Designing a minibinder against a Xenia PR domain protein

A tryptophan on a strand, with a tyrosine beside it and a loop and helix nearby, marks the binding site on PR domain zinc finger protein 14-like from Xenia sp. Carnegie-2017.

Target sequence: MKTLPKDLYINTATIPNAGRGVFTKKKVEINTRFGPYRGEVLSLKDAEDGRDPAYMWEIVQGGKVVYCIDGKDLAQGNWMRFVNCARFEEEQNIIAYQYNGEIYYRVYKEIEADKELLVWYGDEYAEQLGISLFDEEDNDKHQFEVGGHSCRHCGRMYTYPDYLEKHLKRCPMLVLRTLGMSTLWSKVQ

Starting minibinder, 63 residues: MSSKKPGQFFRELVKFLKKNGLNRESMKEVFRKYKDEAMRAYFISPEEFEKKLEKLVEIIRSQ

Computed backbone of the complex, before any changes:
Amino acid sequence: MKTLPKDLYINTATIPNAGRGVFTKKKVEINTRFGPYRGEVLSLKDAEDGRDPAYMWEIVQGGKVVYCIDGKDLAQGNWMRFVNCARFEEEQNIIAYQYNGEIYYRVYKEIEADKELLVWYGDEYAEQLGISLFDEEDNDKHQFEVGGHSCRHCGRMYTYPDYLEKHLKRCPMLVLRTLGMSTLWSKVQ
Amino acid sequence: MSSKKPGQFFRELVKFLKKNGLNRESMKEVFRKYKDEAMRAYFISPEEFEKKLEKLVEIIRSQ
């Protein structure tokens, strides 16, 4: 796996029937960050249209789910798709959180060597998602032309679709992802 | 039980709470106080998830 960090490895998941999981060769300290979670960016309509949701993360902006990131296809995804979800807090060691239209993982419990990375939603992200899903039936009015057009790579919002289209041709997160340099871009700025 | 779908849990939870007439503030209380209980039940089975959610609705309504 070309995107896999050097100190991590893939093996049979510890969770029954979860297939493969990600493990660490060395202790991983609290506040270690991974990301962004890479994948195909889908509209809500496309995400709900018969797609396997197992590798999807929702992006919430302005109290609404604006798109999903689907890590299923390895040509578009990265190693983070192999990180299994925790079933309960005791086994969890990573939170998922959204930042600037993307999903990142942060270690909140120290992970000993040869232990599996297990992720679940961070509390703020979970609450934002729950509120947005609760309001979803009223989202037929979400078709505002104003503020409804977001970049699925960086999360910037645009009033009009033409502005979003222009941005997509030069989105820093899309360019850095294509070149595999998103971390270096953050350091430069 | 083996699903990695991060958001399916929340969609099912929210759908159940709305079906039972809970408002947004009550849903927030479930997320803050009872998320881990609901999560555990979800990963056991659909039947255990429903039973847990019924109990949570009763707790919220009694307040």

All structures and binding outcomes here are computed predictions, not laboratory measurements. Each candidate makes swaps in the binder and is compared with the parent sequence, the best design up to that point.

1. N23T alters a loop, and R32E and M39Y alter helix 2. Binder Asn23 grazes target Phe134, Arg32 has no stable partner, and Met39 rests on target Phe88 and Trp120. For these swaps, predicted binding is much lower. Tyr39 trades target Phe88 for Arg87, and binder Phe43 leaves target Trp120. The rigid ring may fit poorly, though its effect is not isolated.

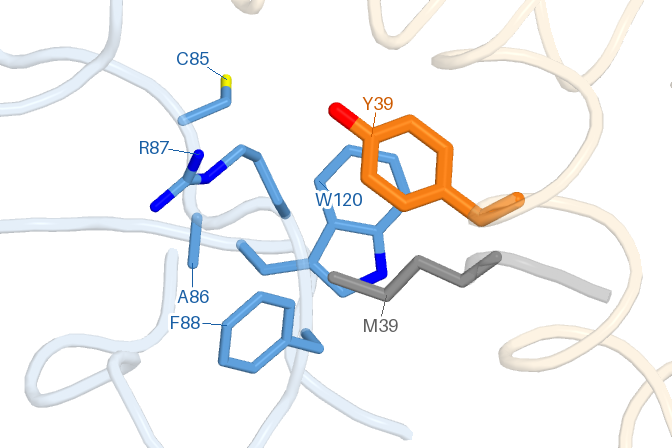
M39Y near target Cys85, Ala86, Arg87, Phe88 and Trp120, with the old side chain gray, the new one orange and target residues blue. In every panel, a dashed line is a polar contact in that particular model; the text goes by what most predictions agree on, which may be fewer bonds.

2. N23V and M39F revisit two of those positions, while R40L replaces an arginine that lies against target Phe88 and pairs with Glu90. Per the model, these swaps probably lower affinity sharply. The binder cannot be placed reliably, so the cost of removing the salt bridge remains conjecture.

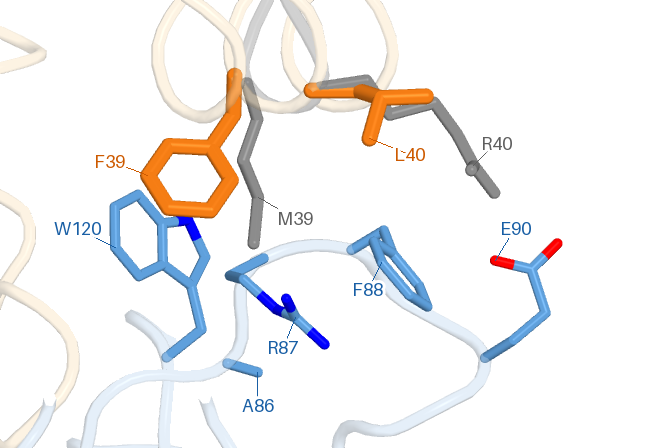
M39F and R40L, overlaid on the parent pose, near target Ala86, Arg87, Phe88, Glu90 and Trp120.

3. F31L, K35G and M39Y all fall in helix 2. Binder Phe31 covers target Ala126, Glu127 and Gly130, Lys35 pairs with target Asp123, and Met39 meets target Phe88 and Trp120. With these swaps, predicted binding weakens. Leu31 only skims the target, Gly35 makes no lasting contact, and Tyr39 again meets target Arg87 and Trp120. Reduced packing and the lost salt bridge may both contribute.

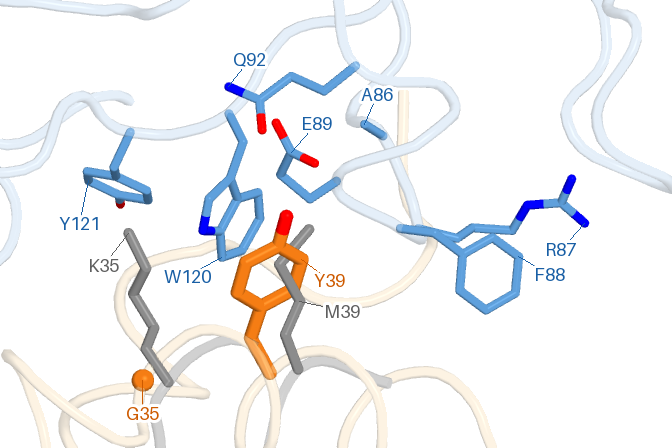
M39Y and K35G near target Ala86 to Glu89, Gln92, Trp120 and Tyr121.

4. F10M and K15R alter helix 1, where Phe10 sits against target Tyr121, Ala126 and Leu129, and Lys15 has no regular partner. With this pair, the modelled complex seems more tightly bound, and both swaps enter the parent sequence. Met10 keeps the same neighbours, Arg15 brushes target Asn139, and binder Gln8 gains target Pro53. Flexible methionine may fit this hydrophobic patch better than a ring, but neither swap is tested alone.

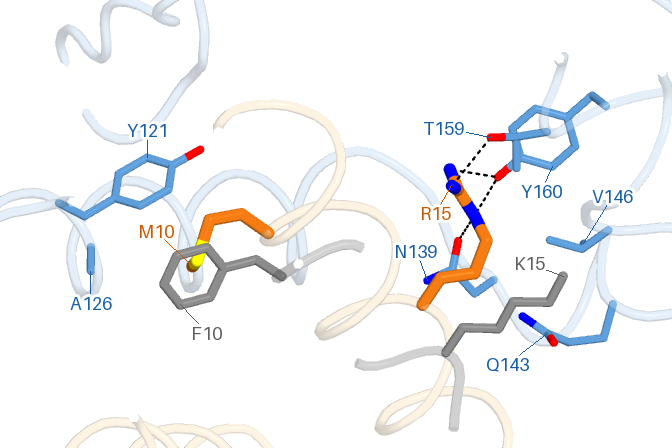
F10M and K15R with target residues including Tyr121, Ala126 and Asn139.

5. R11Q, M27F and R40I span two helices. Binder Arg11 forms salt bridges with target Glu48, Glu58 and Glu136, Met27 contacts target Gly130, Ile131 and Phe134, and Arg40 touches target Phe88. For this set, computed binding is far lower. The binder shifts and Phe27 adds target Glu127, but Gln11 retains only the contact with target Leu133. Removing a positive charge from an acidic cluster is a plausible cause.

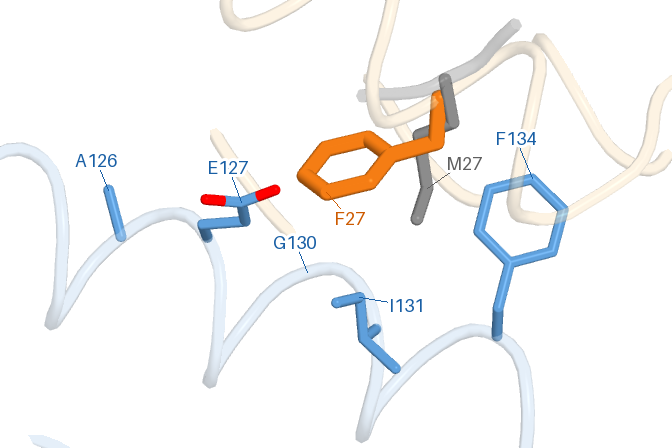
M27F near target Ala126, Glu127, Gly130, Ile131 and Phe134.

6. S3E and L22H change loop residues that scarcely reach the target, while F43L replaces a helix 2 ring lying on target Arg87 and Trp120. Per the model, the combination probably lowers affinity greatly. Leu43 keeps only target Arg87, and binder Met39 loses target Ala86 and Arg87. The larger aromatic side chain may support packing throughout this corner.

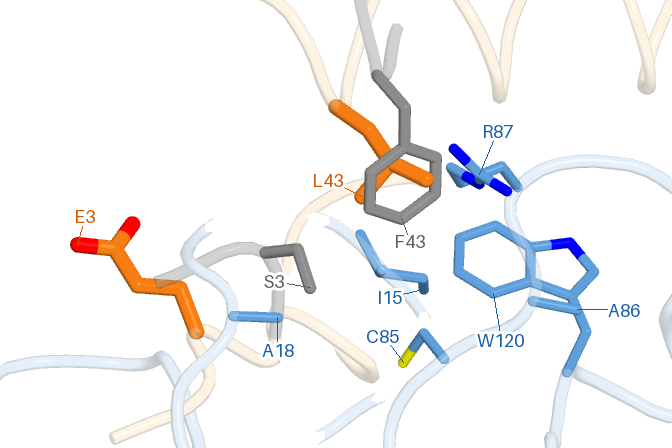
F43L and S3E near target Ile15, Ala18, Cys85, Ala86, Arg87 and Trp120.

7. K28L replaces a helix 2 lysine lying across target Glu127 and Ile131. With this single swap, predicted binding improves, and it is carried forward. Leu28 keeps both partners, while the binder shifts and its Arg32 forms a salt bridge with target Glu127. Leucine probably suits the nonpolar isoleucine better and may leave the glutamate free to pair with arginine.

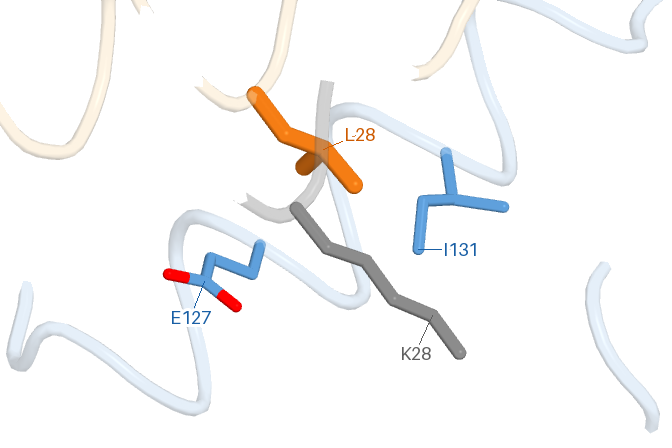
K28L beside target Glu127 and Ile131.

8. P6M and D36F alter the N-terminal loop and helix 2. Binder Pro6 nestles among target Trp57, Cys85, Trp120 and Tyr121, while Asp36 hydrogen-bonds to the backbone of target Glu89 despite their like charges. With these swaps, the modelled complex seems more loosely bound. Both new residues keep the old neighbours, but the binder moves, its Ser3 gaining hydrogen bonds as its Lys5, Gln8 and Val14 lose packing contacts. The losses may outweigh the relief of charge repulsion.

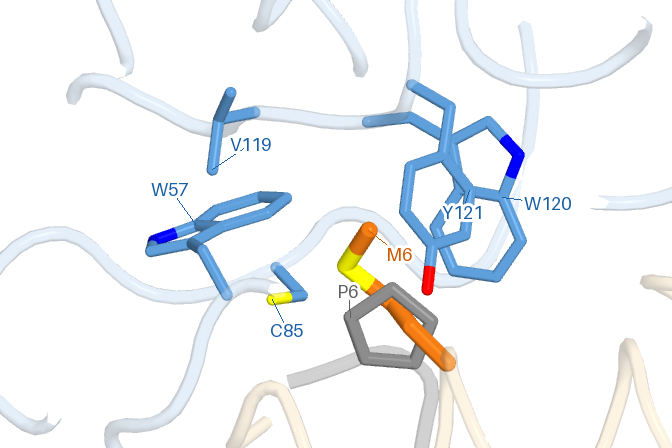
P6M among target Trp57, Cys85, Val119, Trp120 and Tyr121.

9. S2N changes a loop serine that grazes target Pro16 and Asn17, and E47Q a helix 3 glutamate without a stable partner. For this pair, predicted binding is about steady, and the parent sequence stands. Neither new residue holds a contact, which suggests that both positions are peripheral.

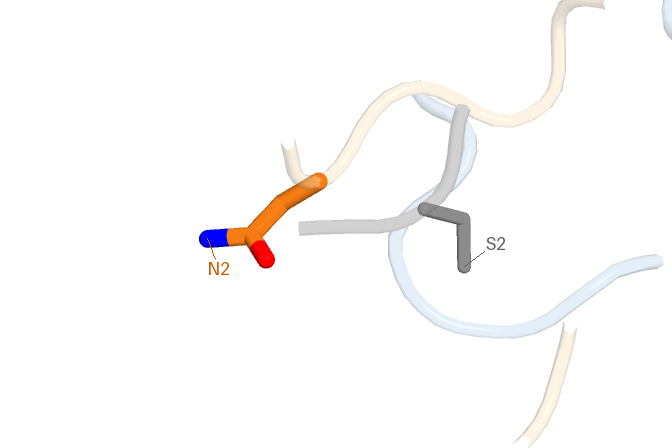
S2N, with the old binder overlaid on the new pose and no target residue close enough to draw.

10. P6M and D36F return, now with K35G. Binder Pro6 and Asp36 sit as in candidate 8, while Lys35 leans on target Glu89 and Trp120 and pairs with Asp123. Per the model, the trio probably boosts affinity, and this candidate becomes the parent sequence. In a shifted pose, Phe36 spreads over target Ala86 to Glu89 and Trp120, Met6 adds target Val119, and Met10 adds target Gly130 and Leu133. Only K35G separates this candidate from candidate 8, so removing the lysine plausibly opens room for the neighbouring ring. The benefit may depend on that setting, since K35G also appears in candidate 3.

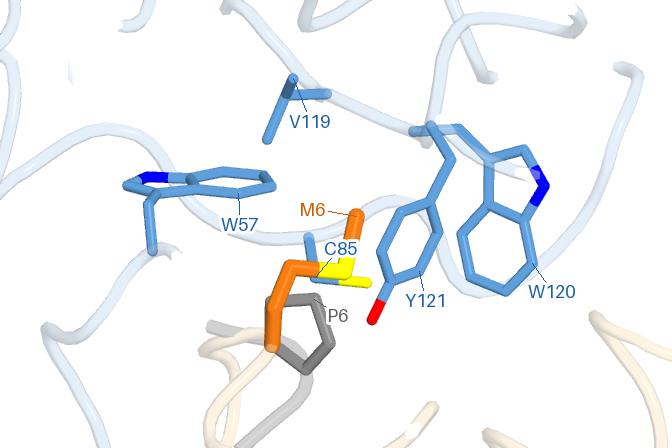
P6M with target Trp57, Cys85, Val119, Trp120 and Tyr121.

11. M10F and L28K restore two starting residues, and F36K introduces a charge. Binder Met10 and Leu28 lie along the target helix, and Phe36 spans the target's Ala86 to Glu89 loop and Trp120. With these swaps, predicted binding weakens severely. No dependable pose emerges to explain why, but the result agrees with the earlier gains involving these positions.

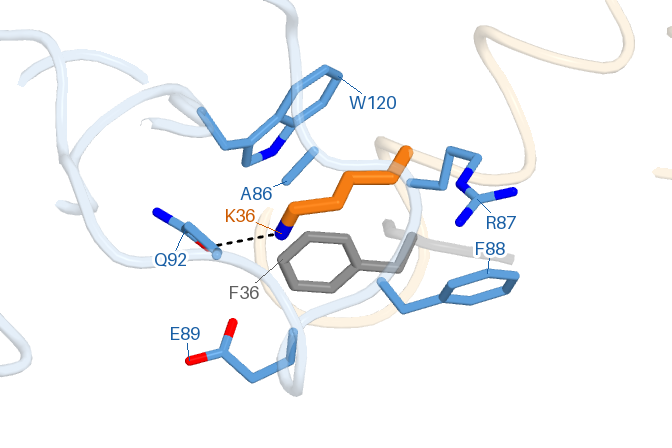
F36K near target Ala86 to Glu89, Gln92 and Trp120.

12. K4H, G35S and F36W come next. Binder Lys4 touches target Ile15 and Ala18 and shares a backbone hydrogen bond with Cys85, Gly35 grazes target Trp120, and Phe36 covers the nearby target loop. With these swaps, the modelled complex seems much more loosely bound. His4 moves to target Pro53, Ser35 has no stable contact, and Trp36 exchanges target Ala86 for Gln92. Extra bulk in helix 2 may displace the binder, although its rearranged loop could matter as much.

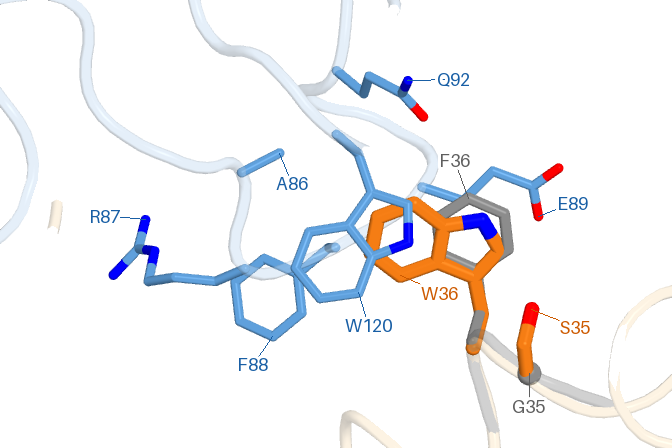
F36W and G35S, with the old binder overlaid on the new pose, near target Ala86 to Glu89, Gln92 and Trp120.

13. K5R and L22R alter loops, and R32E reverses a charge in helix 2. Binder Lys5 contacts target Ala54, Tyr55 and Asn84, Leu22 brushes target Phe134, and Arg32 pairs with target Glu127. For this set, expected binding is far lower. The binder shifts, Arg5 keeps only target Ala54, Glu32 pairs with target Arg170, and Lys4 loses its bond to target Cys85. Repulsion from target Glu127 and a loosened binder loop are both plausible causes.

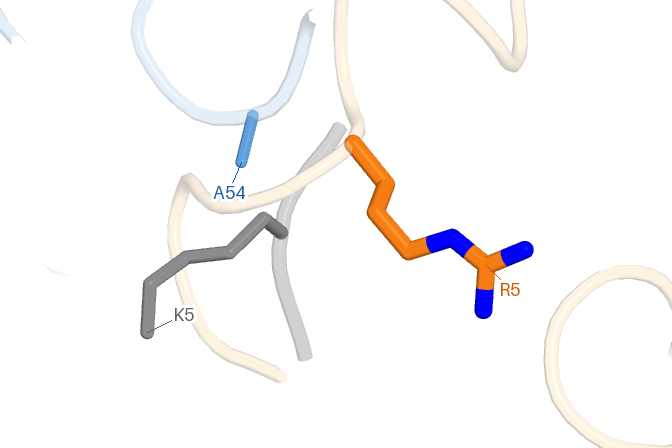
K5R beside target Ala54, with the old binder overlaid on the new pose.

14. K4L, G7L and K18L put leucines in the N-terminal loop and helix 1. All three old residues hydrogen-bond to the target backbone: Lys4 at Cys85, Gly7 at Ala54, and Lys18 at Phe134 and Glu136. Per the model, these swaps probably lower affinity substantially. The pose is too uncertain to interpret, but leucine may crowd position 7 and cannot make lysine's side-chain hydrogen bonds.

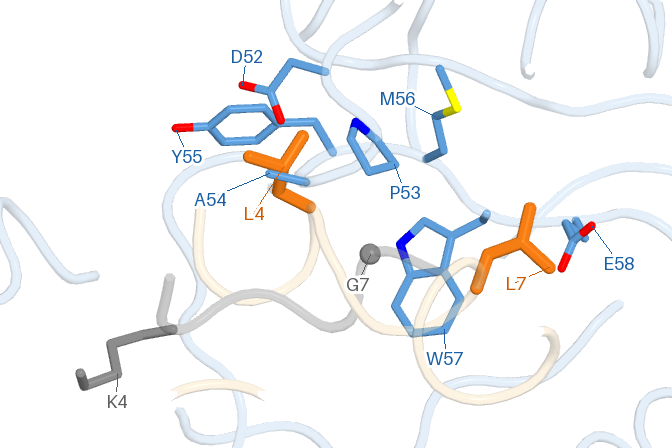
K4L and G7L, overlaid on the parent pose, near target Asp52 to Glu58.

15. N23Q lengthens a loop residue at the fringe of target Phe134. With this swap, predicted binding holds roughly steady, and the parent sequence is retained. Gln23 makes the same glancing contact, so the extra length apparently adds little.

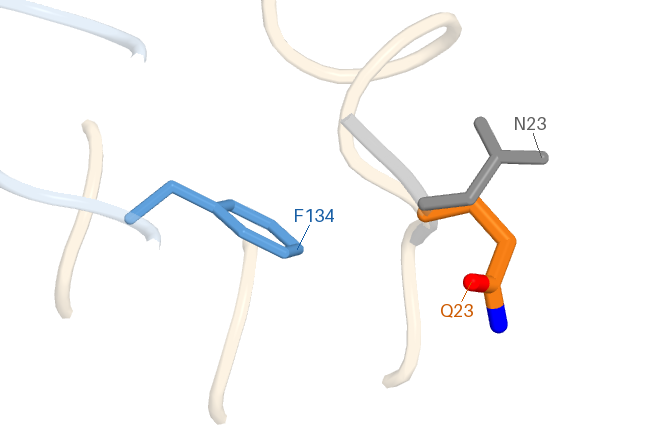
N23Q beside target Phe134.

The best design is candidate 10, which carries P6M, F10M, K15R, K28L, K35G and D36F. Its interface is modelled with confidence, and it is predicted to bind far better than the starting design.

Final sequence: MSSKKMGQFMRELVRFLKKNGLNRESMLEVFRKYGFEAMRAYFISPEEFEKKLEKLVEIIRSQ

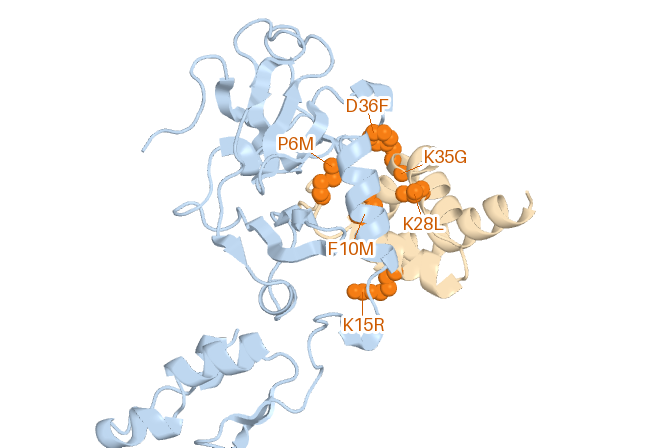
The whole final complex, with the target pale blue, the binder pale orange and side chains that differ from the start as orange spheres.

The predictions favor closely fitted hydrophobic side chains around target Trp120: binder Met6, Phe31, Met39 and Phe36, the last paired with glycine at 35, with Phe43 covering the adjacent target loop. Along the target helix from Ala126 to Phe134, they favor nonpolar residues such as binder Met10, Val14, Met27 and Leu28, of which only Leu28 is supported by a single swap. Around this core, binder Arg11, Arg24 and Arg32 meet acidic target residues, while Lys4, Gly7, Lys18 and Arg40 bond to the target backbone.

The predictions disfavor aromatic rings at binder position 39, leucine at 31 or 43, added bulk at 7 or 35, lysine or tryptophan at 36, and loss of positive charge at 11, 32 or 40. These cautions are inferred from combined swaps, so each is best read alongside the residues changed with it.